Q: The target is a NIPSNAP family protein from Micrococcales, possibly one domain of it: MTFELRTYRSTPGRIDSLLARFRDHTDAIFATHGMVSLGYWVSDSDADTLIYVLRHDGDPALNWAAFQADPAWQAAKATSIEGGEIVADIQSIMMSPTDFSRAM

The starting antibody Fv, numbered sequentially along each chain, is: VH: EVKLVESGGGLVKPGGSLKLSCAASGFTFSYYSMSWVRQSPEKRLEWVAEVSSSGSLKYYPDTVTGRFTISRDNAKNILYLEMSSLRSEDTAMYYCTRRFEDYFFHFLFEYWGQGTLVTVSA VL: DILLTQSPASLSASVGETVTITCRASENIDFFLAWYQQKQGKSPQLLVYNTIVRYEGVPSRFSGSGSDTQFSLKINTLQPEDFGTYYCQHAHKRPATFGGGTKLEIK

The two are predicted to dock like this:
């Protein structure tokens, strides 16, 4: 299993729209592509920053390609940006567990 | 069919200005981030501007910041690049590109126009 | 900025040969690497993304591999239409940067 740390910066004032897209669409679509969220957090020091961790069952490169091609995701994205962009930046860090991690 | 057609290139003196246009068709223009990528006479490729699908977010590398302005007209399906304070090193073929429709891969250049040539010389 | 170093800068090969082009990143870019093909007089075209994923319509003789800082594009059984210039590009963060290119010429 491979783990991925994702950091999103919302466009200013659009964090609630970003959270709503994850809550209502993105998280469920991830699960159909071997991408299981372990948690979602908003930064205490920057309210426009969303951080989450994914566990990838399978190859992350292939999982992301399949997720991107999913019509449900394409529709959810299109709807979410009708009022303007909601994400300004995305960063990704691929991670391996240590031998002292609790079961995830 | 996705189609991107650039125009507005030409010969300009150092310090001069040009405005490039890119007419887009064959897709819902307002759904996609758009970019400009240039290719020097030495064939080096460089990303030089990006605008979000709504037009509200704009990004530039340090090499052109303060001199280039990207914009878009979603009603007309046109992408623009306004270039000022042009230098000889800005001489290049300028390509209009549509970003790959992947929110996390917004740095991929899926479709490219044929380019418009900008030559900056004394 | 992330520097991408391609090698070789040019390569001569015959139709039917297998060639490998390499791309080295100055820092870890995980799997966020793409390859573009540019034929003489044409604009670049996306060939491979996410290191290994062929863009739609790209023949299976093209394959990408690598991770972190070391990446390769392999072209099996070269065809006449494969000659041109190949560029790697990272999609890890802004600014997106390109390698210097590898020109593939007919021997």
């Amino acid at each position: 299993m491979t783990f991925e740390l994702r950091t999103y910066r919302s466009t200013p004032g659009r964090i609630d729209s970003l959270l709503a897209r994850f809550r209502d669409h993105t998280d469920a679509i991830f699960a159909t592509h071997g991408m299981v969220s372990l948690g979602y957090w908003v930064s205490d020091s920057d309210a426009d920053t969303l951080i989450y961790v994914l566990r990838h069952d399978g190859d992350p490169a292939l999982n992301w390609a399949a997720f991107q091609a999913d019509p449900a995701w394409q529709a959810a994205k299109a709807t979410s940006i009708e009022g303007g962009e909601i994400v300004a930046d995305i960063q990704s860090i691929m991670m391996s567990p240590t031998d002292f991690s609790r079961a995830m | 069919e996705v189609k991107l057609v650039e125009s507005g290139g030409g010969l300009v003196k150092p310090g001069g200005s040009l405005k490039l246009s890119c007419a887009a068709s064959g897709f819902t223009f307002s759904y996609y981030s758009m970019s400009w990528v240039r290719q020097s006479p030495e064939k080096r490729l460089e990303w030089v501007a990006e605008v979000s699908s709504s037009g509200s977010l704009k990004y530039y590398p340090d090499t052109v910041t303060g001199r280039f302005t990207i914009s878009r007209d979603n009603a007309k399906n046109i992408l623009y690049l306004e270039m000022s304070s042009l230098r000889s090193e800005d001489t290049a073929m300028y390509y209009c590109t549509r970003r790959f429709e992947d929110y996390f891969f917004h740095f991929l250049f899926e479709y490219w126009g044929q380019g418009t040539l900008v030559t900056v010389s004394a | 900025d992330i520097l991408l170093t391609q090698s070789p800068a040019s390569l001569s090969a015959s139709v039917g040969e297998t060639v490998t082009i390499t791309c080295r990143a100055s820092e870890n870019i995980d799997f966020f690497l793409a390859w573009y093909q540019q034929k003489q007089g044409k604009s670049p075209q996306l060939l491979v993304y996410n290191t290994i994923v062929r863009y739609e319509g790209v023949p299976s003789r093209f394959s990408g591999s690598g991770s972190d800082t070391q990446f390769s594009l392999k072209i099996n059984t070269l065809q006449p239409e494969d000659f041109g210039t190949y560029y790697c590009q990272h999609a890890h963060k802004r600014p997106a940067t390109f390698g210097g290119g590898t020109k593939l010429e007919i021997k």

A: Every structure and change in binding here is computed, and none is measured.

Q: Should the first trial, H:S54T, H:L57Y, L:F32L and L:I52S, be considered a gain in binding?

A: No, it is predicted to lose binding. H: and L: mark the antibody's heavy and light chains, and unprefixed residues are the target's. In CDR-H2, H:Thr54 grazes Thr11 instead of Gly84 and Glu85, while H:Tyr57 keeps Ala88 but trades Thr11 for Arg9. The smaller light-chain side chains give up the packing of L:Phe32 on Ser92 and of L:Ile52 on Ala61 and Leu62. That may be the cost, though the mutations cannot be judged separately.

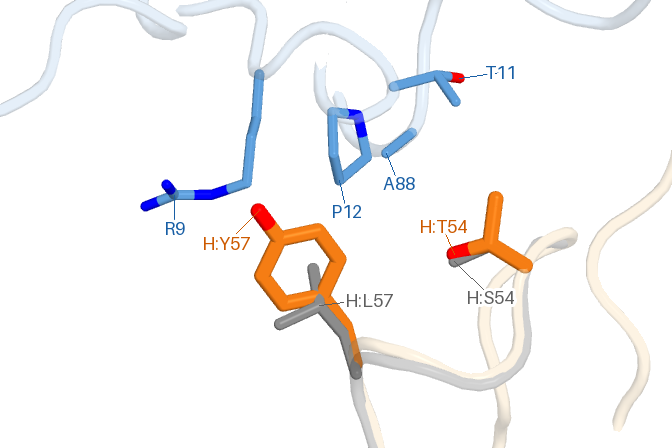
H:L57Y and H:S54T near Arg9, Thr11 and Ala88, with the old binder laid onto the new pose, old side chains gray, new ones orange and target residues blue. Only one of the repeated predictions is pictured each time, with dashes for its possible hydrogen bonds; the text counts only contacts that most of the models share.

Q: What is the expected effect of L:F31L alone?

A: It is expected to diminish binding. L:Phe31, in CDR-L1, spans Pro60 and Ala61 on a target helix and Met94 on a strand. Leucine reaches only Ala61, suggesting that this nonpolar patch needs a broad ring to cover it.

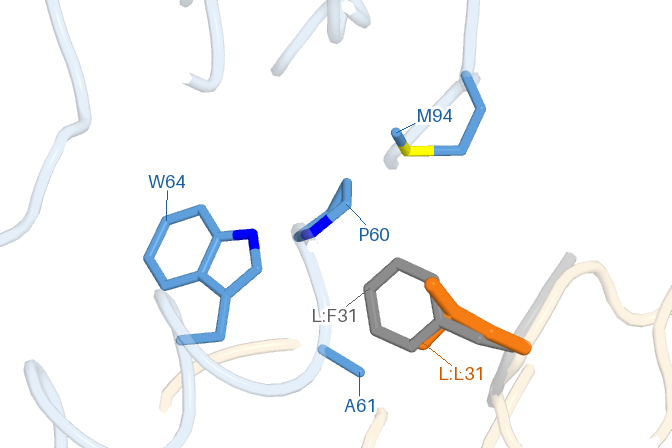
L:F31L beside Pro60, Ala61, Trp64 and Met94.

Q: Does the variant with L:D30W and L:N50P retain less affinity than the working design?

A: Yes, it is predicted to retain less. L:Trp30 adds Ile93 to the aspartate's contact with Met94. In CDR-L2, however, proline cannot make the hydrogen bond that L:Asn50 gives the backbone of Ala61, and L:Ile52 also slips off that alanine. The extra packing apparently fails to compensate.

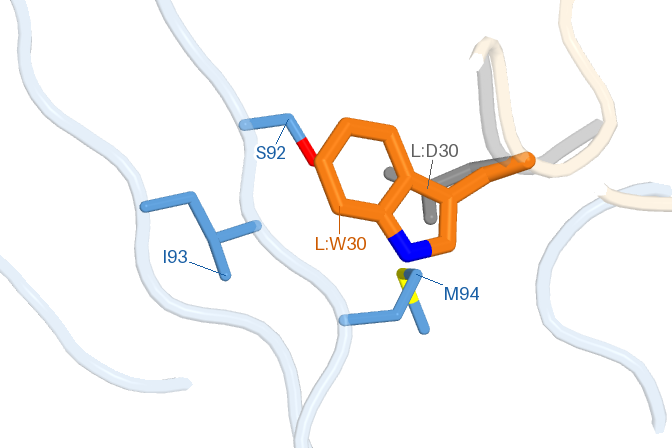
L:D30W beside Ser92, Ile93 and Met94.

Q: Rate H:F104G: helps, hurts or neutral?

A: It helps, by prediction, and becomes the working design. H:Phe104, in CDR-H3, packs against Arg6 and Trp64, which glycine only brushes. Yet H:His106 gains a hydrogen bond to the backbone of Ile90, and H:Tyr103 now hydrogen-bonds to Arg6 and Arg21. Removing the ring may give the loop the room or flexibility to settle better.

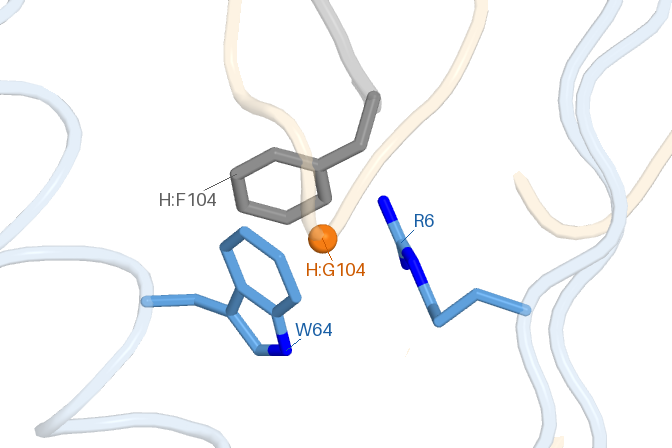
H:F104G near Arg6 and Trp64, with the old binder laid onto the new pose.

Q: Does combining H:Y31W, H:L57P, H:Y103P and L:F31A undermine what the working design does well?

A: Yes, it is predicted to undermine it severely. The complex cannot be placed reliably, so only the old contacts can be described. H:Tyr31 rests on Ala78, H:Leu57 on Ala88, and L:Phe31 on its nonpolar patch. H:Tyr103 sits among Tyr8, Trp64, Trp73 and Ile90. Proline there removes both the ring and the backbone NH, a plausible but unisolated cause.

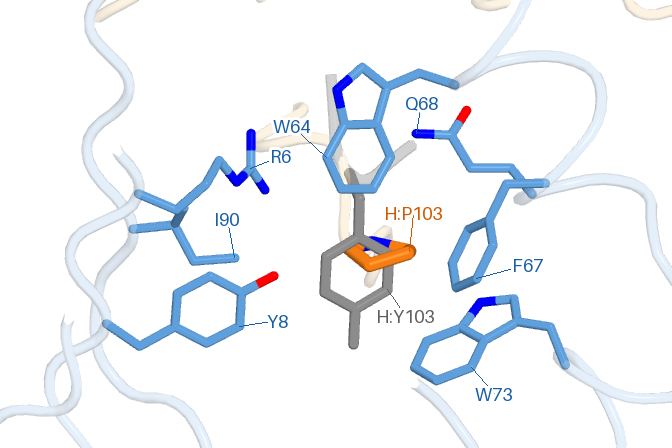
H:Y103P with Arg6, Tyr8, Trp64, Trp73 and Ile90.

Q: What is the verdict on H:S53P, H:F100M, H:D102L and L:N50S: a help, a hindrance or neither?

A: A predicted hindrance. H:Pro53 packs on Ile81 and Glu85 but drops the serine's hydrogen bond to Glu85. H:Leu102 leans more on Gln68, while H:Met100 leaves it. L:Ser50 loses the bond to Ala61, and H:His106 its bond to Ile90. Trading hydrogen bonds for packing seems a poor exchange here.

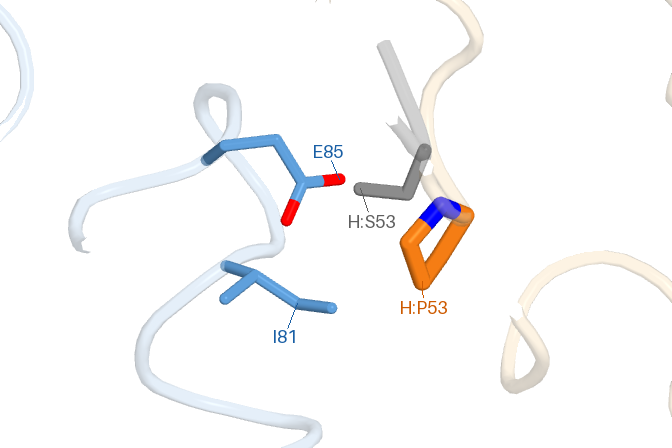
H:S53P beside Ile81 and Glu85.

Q: Should H:H106N count as a gain in binding?

A: No, the predicted change is about neutral, so the working design stays. The histidine packs on Ile90 and bonds to its backbone, whereas asparagine makes no lasting contact. Those interactions apparently contribute little.

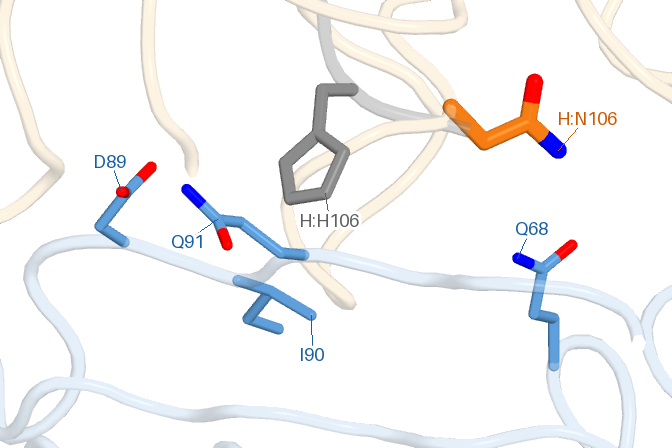
H:H106N near Gln68, Asp89 and Ile90.

Q: What effect is expected from H:Y59D, L:D30E, L:F31S and L:F32I?

A: They are expected to diminish binding sharply, and no trustworthy arrangement of the complex emerges. The originals supply a hydrogen bond from H:Tyr59 to the backbone of Ala88, and CDR-L1's packing on Pro60, Ala61, Trp64, Ser92 and Met94. Removing three aromatic rings together probably strips too much support from the interface.

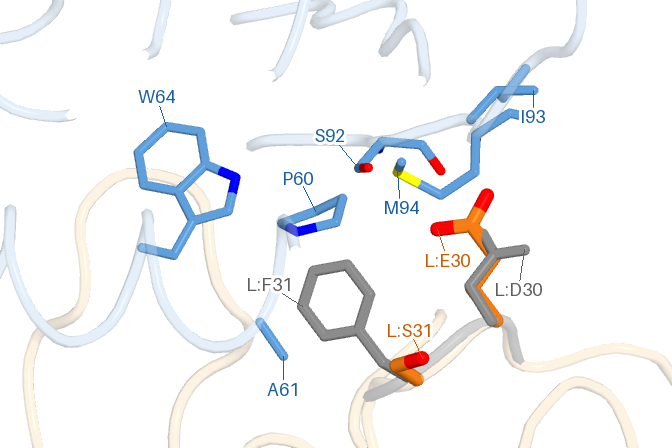
L:F31S and L:D30E near Pro60, Ala61, Trp64 and Met94, with the variant laid onto the earlier design's pose.

Q: Does the H:Y103E variant retain less affinity than the working design?

A: No, it is predicted to hold more, and it is carried forward. Glutamate turns the tyrosine's hydrogen bond with Arg21 into a salt bridge and hydrogen-bonds to Tyr8. It keeps the backbone bond to Arg6 and adds one to Gln68. It leaves Ile90 but packs against Tyr8, Trp64, Phe67 and Trp73. This aromatic pocket also holds positive charge, which likely explains why an acid suits it.

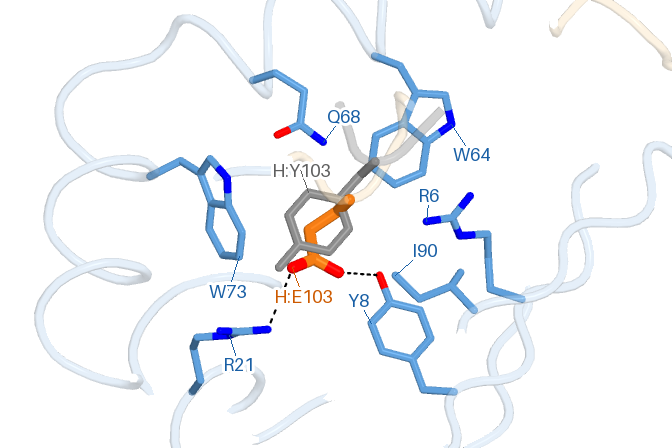
H:Y103E among Arg6, Tyr8, Arg21, Trp64, Gln68 and Trp73.

Q: How does H:L57I with H:G104S rate: helps, hurts or neutral?

A: It hurts, according to the prediction. The branched H:Ile57 lies against Thr11 instead of Ala88, and H:Ser104 presses on Trp64 where glycine hardly reaches. Crowding at H:104 would fit the earlier benefit of removing phenylalanine, but either mutation could be responsible.

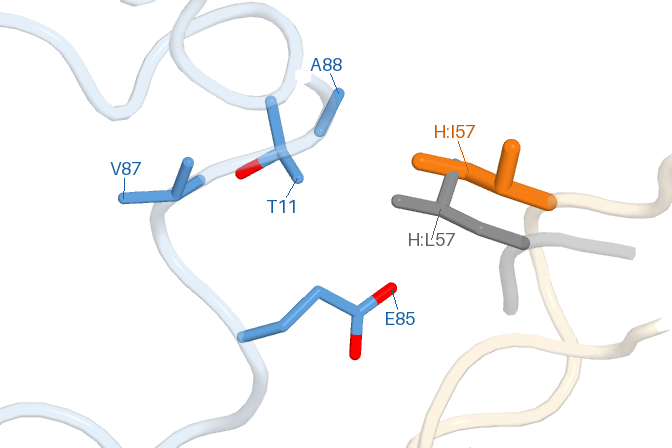
H:L57I near Thr11, Glu85 and Ala88.

Q: Do H:D102T and L:I52L undermine the working design?

A: Yes, they are predicted to undermine it. H:Thr102 still packs on Gln68, and L:Leu52 on Ala61 and Leu62, so the local contacts do not explain the result. Farther away, Glu85 loses hydrogen bonds with H:Ser52 and H:Ser54 and gains others with CDR-H1, a shift that may be unfavorable.

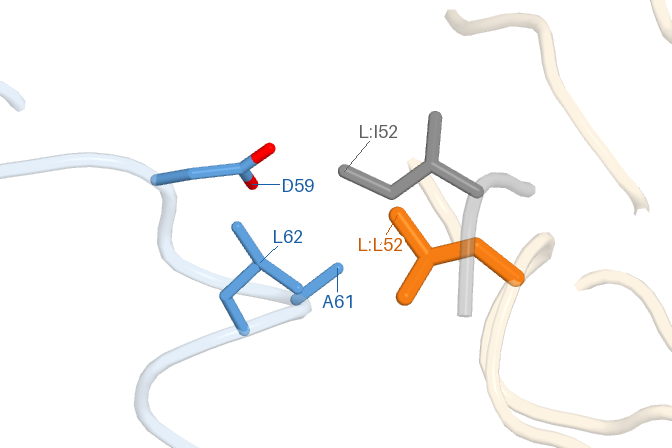
L:I52L beside Asp59, Ala61 and Leu62.

Q: Are H:Y31L, H:S52F, H:Y59W and H:H106Y a help, a hindrance or neither?

A: A hindrance, as modelled. H:Leu31 leaves Ala78, H:Trp59 loses the hydrogen bond to Ala88, and H:Tyr106 simply keeps the packing on Ile90. H:Phe52 covers Glu85, Val87 and Ala88, but the bonds to Glu85 from H:Ser52, H:Ser54 and H:Ser56 all disappear. That acidic loop residue probably prefers a cluster of small hydroxyls to a nonpolar ring.

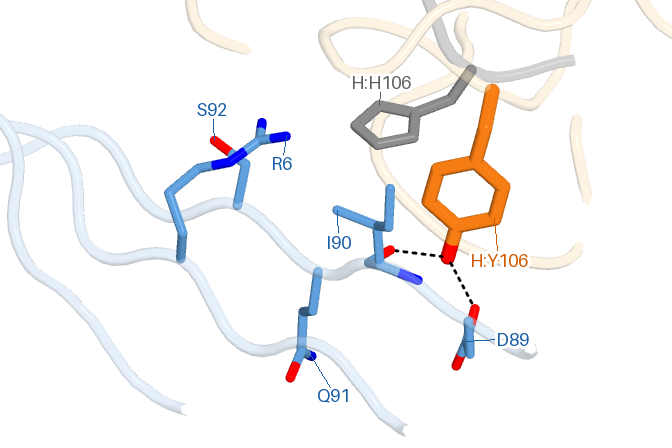
H:H106Y near Asp89, Ile90 and Ser92.

Q: Should H:Y31R, H:S54F, H:D102S and L:F31M be considered a gain in binding?

A: No, they lose binding in the prediction. H:Arg31 finds no stable partner to replace Ala78, while H:Ser102 stays on Gln68. H:Phe54 packs on Ile81 and Gly84 but has no hydroxyl for Glu85. L:Met31 keeps Pro60 and Ala61 and lets go of Trp64 and Met94, consistent with that patch wanting a ring.

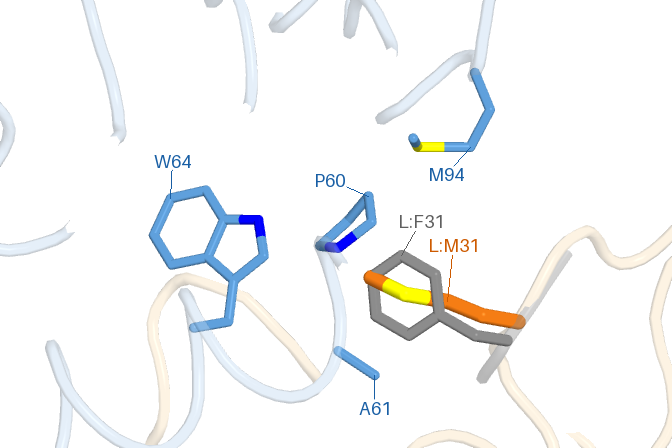
L:F31M beside Pro60, Ala61, Trp64 and Met94.

Q: What is the expected effect of H:E101D and L:I52K?

A: They are expected to enhance binding, and both join the working design. L:Lys52 gives up Ala61, but its long side chain still packs on Leu62 and forms a salt bridge with Asp59, which isoleucine cannot. The shorter H:Asp101 keeps its backbone bond to Lys77 but loses the salt bridge, while H:Asp102 gains packing and a hydrogen bond with Trp73. The new charge pair is a plausible contributor, though neither mutation is tried alone.

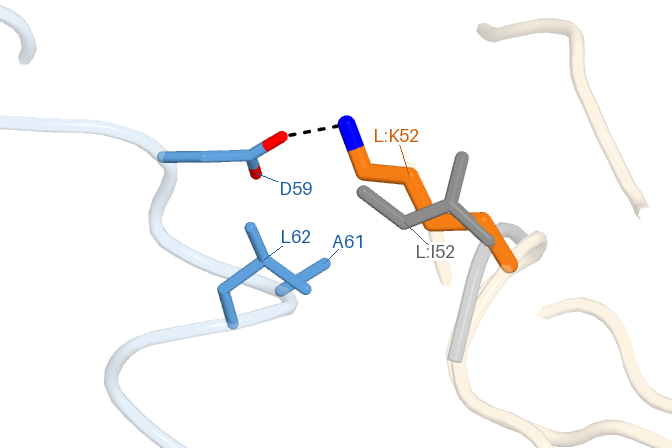
L:I52K beside Asp59, Ala61 and Leu62.

Q: With H:S52K, H:Y59M, H:D102Y and L:F31M, is less affinity retained than in the working design?

A: Yes, less is predicted. H:Lys52 bonds to the backbone of Ala88, which H:Met59 abandons, and the serine network around Glu85 falls away. H:Tyr102 bonds to the backbones of Trp64 and Ala65 but gives up the aspartate's polar links to Gln68, Trp73 and Lys77, although the neighboring acids take up Lys77. L:Met31 again misses Trp64 and Met94. The losses seem to outweigh the new bonds.

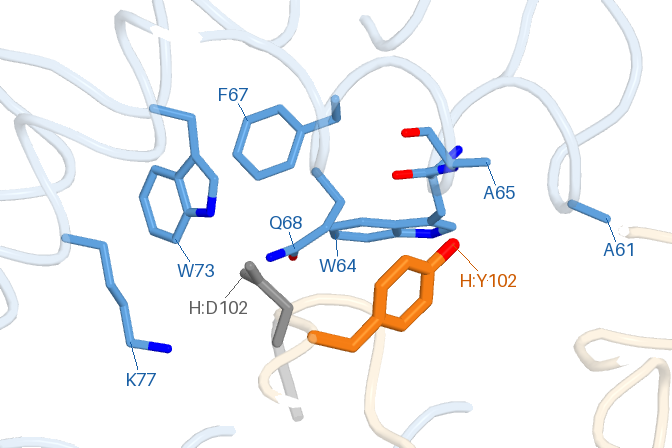
H:D102Y near Trp64, Ala65, Gln68, Trp73 and Lys77.

Q: Rate H:S33A, H:S53L, H:F105M and H:H106P: helps, hurts or neutral?

A: The set is predicted to help and is kept. H:Leu53 replaces the serine's side-chain bond to Glu85 with a backbone bond, and packs on Ile81 and Glu85. Proline packs there too but has no backbone NH to offer. Position H:33 makes no persistent contact before or after, while H:Met105 and H:Pro106 release Gln68 and Ile90. H:Asp101 gains a salt bridge to Lys77 as H:Asp102 leaves Trp73. Better packing and a reshaped CDR-H3 may both contribute.

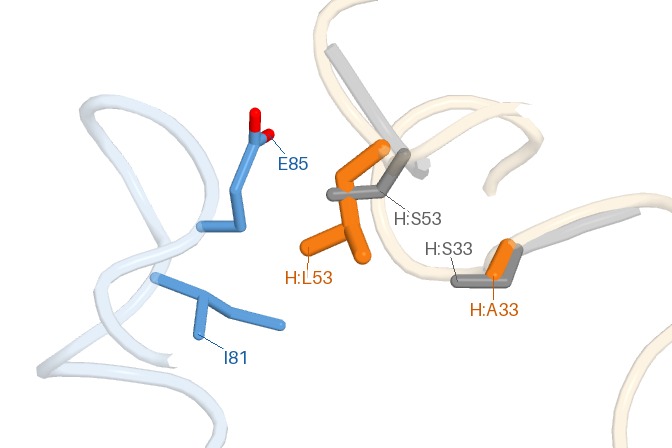
H:S53L and H:S33A near Ile81 and Glu85.

Q: Which design is best overall?

A: This last one, with a confidently modelled interface and far better predicted binding than the start. It carries H:S33A, H:S53L, H:E101D, H:Y103E, H:F104G, H:F105M, H:H106P and L:I52K: VH: EVKLVESGGGLVKPGGSLKLSCAASGFTFSYYAMSWVRQSPEKRLEWVAEVSLSGSLKYYPDTVTGRFTISRDNAKNILYLEMSSLRSEDTAMYYCTRRFDDEGMPFLFEYWGQGTLVTVSA VL: DILLTQSPASLSASVGETVTITCRASENIDFFLAWYQQKQGKSPQLLVYNTKVRYEGVPSRFSGSGSDTQFSLKINTLQPEDFGTYYCQHAHKRPATFGGGTKLEIK

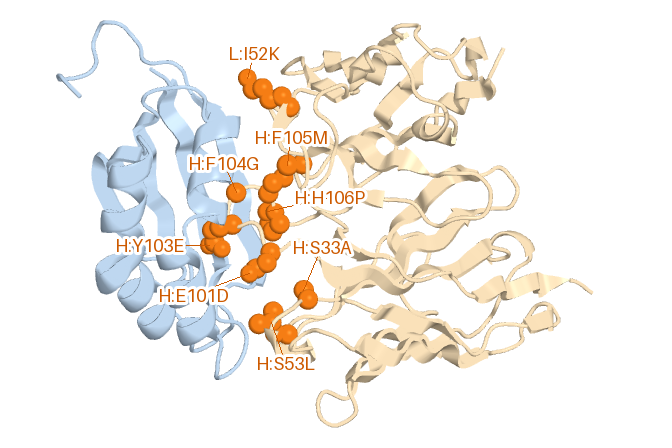
The whole final complex, with the target pale blue, the binder pale orange and side chains that differ from the start as orange spheres.

Q: What does this target want from a binder?

A: The clearest predicted preferences come from single mutations: glutamate at H:103 for the aromatic pocket beside Arg21 and Lys77, glycine next to it at H:104, and phenylalanine at L:31 across Pro60, Ala61, Trp64 and Met94. Position H:106 appears tolerant.

With less certainty, because they change in groups, the predictions favor serines at H:52 and H:54 around Glu85, leucine at H:53 against Ile81, acids at H:101 and H:102 near Lys77 and Gln68, and lysine at L:52 facing Asp59. They also favor keeping H:Tyr59 and L:Asn50 as hydrogen-bond donors to the target's backbone. They disfavor bulk at H:104, large replacements for H:Ser52 and H:Ser54, and loss of the CDR-L1 rings.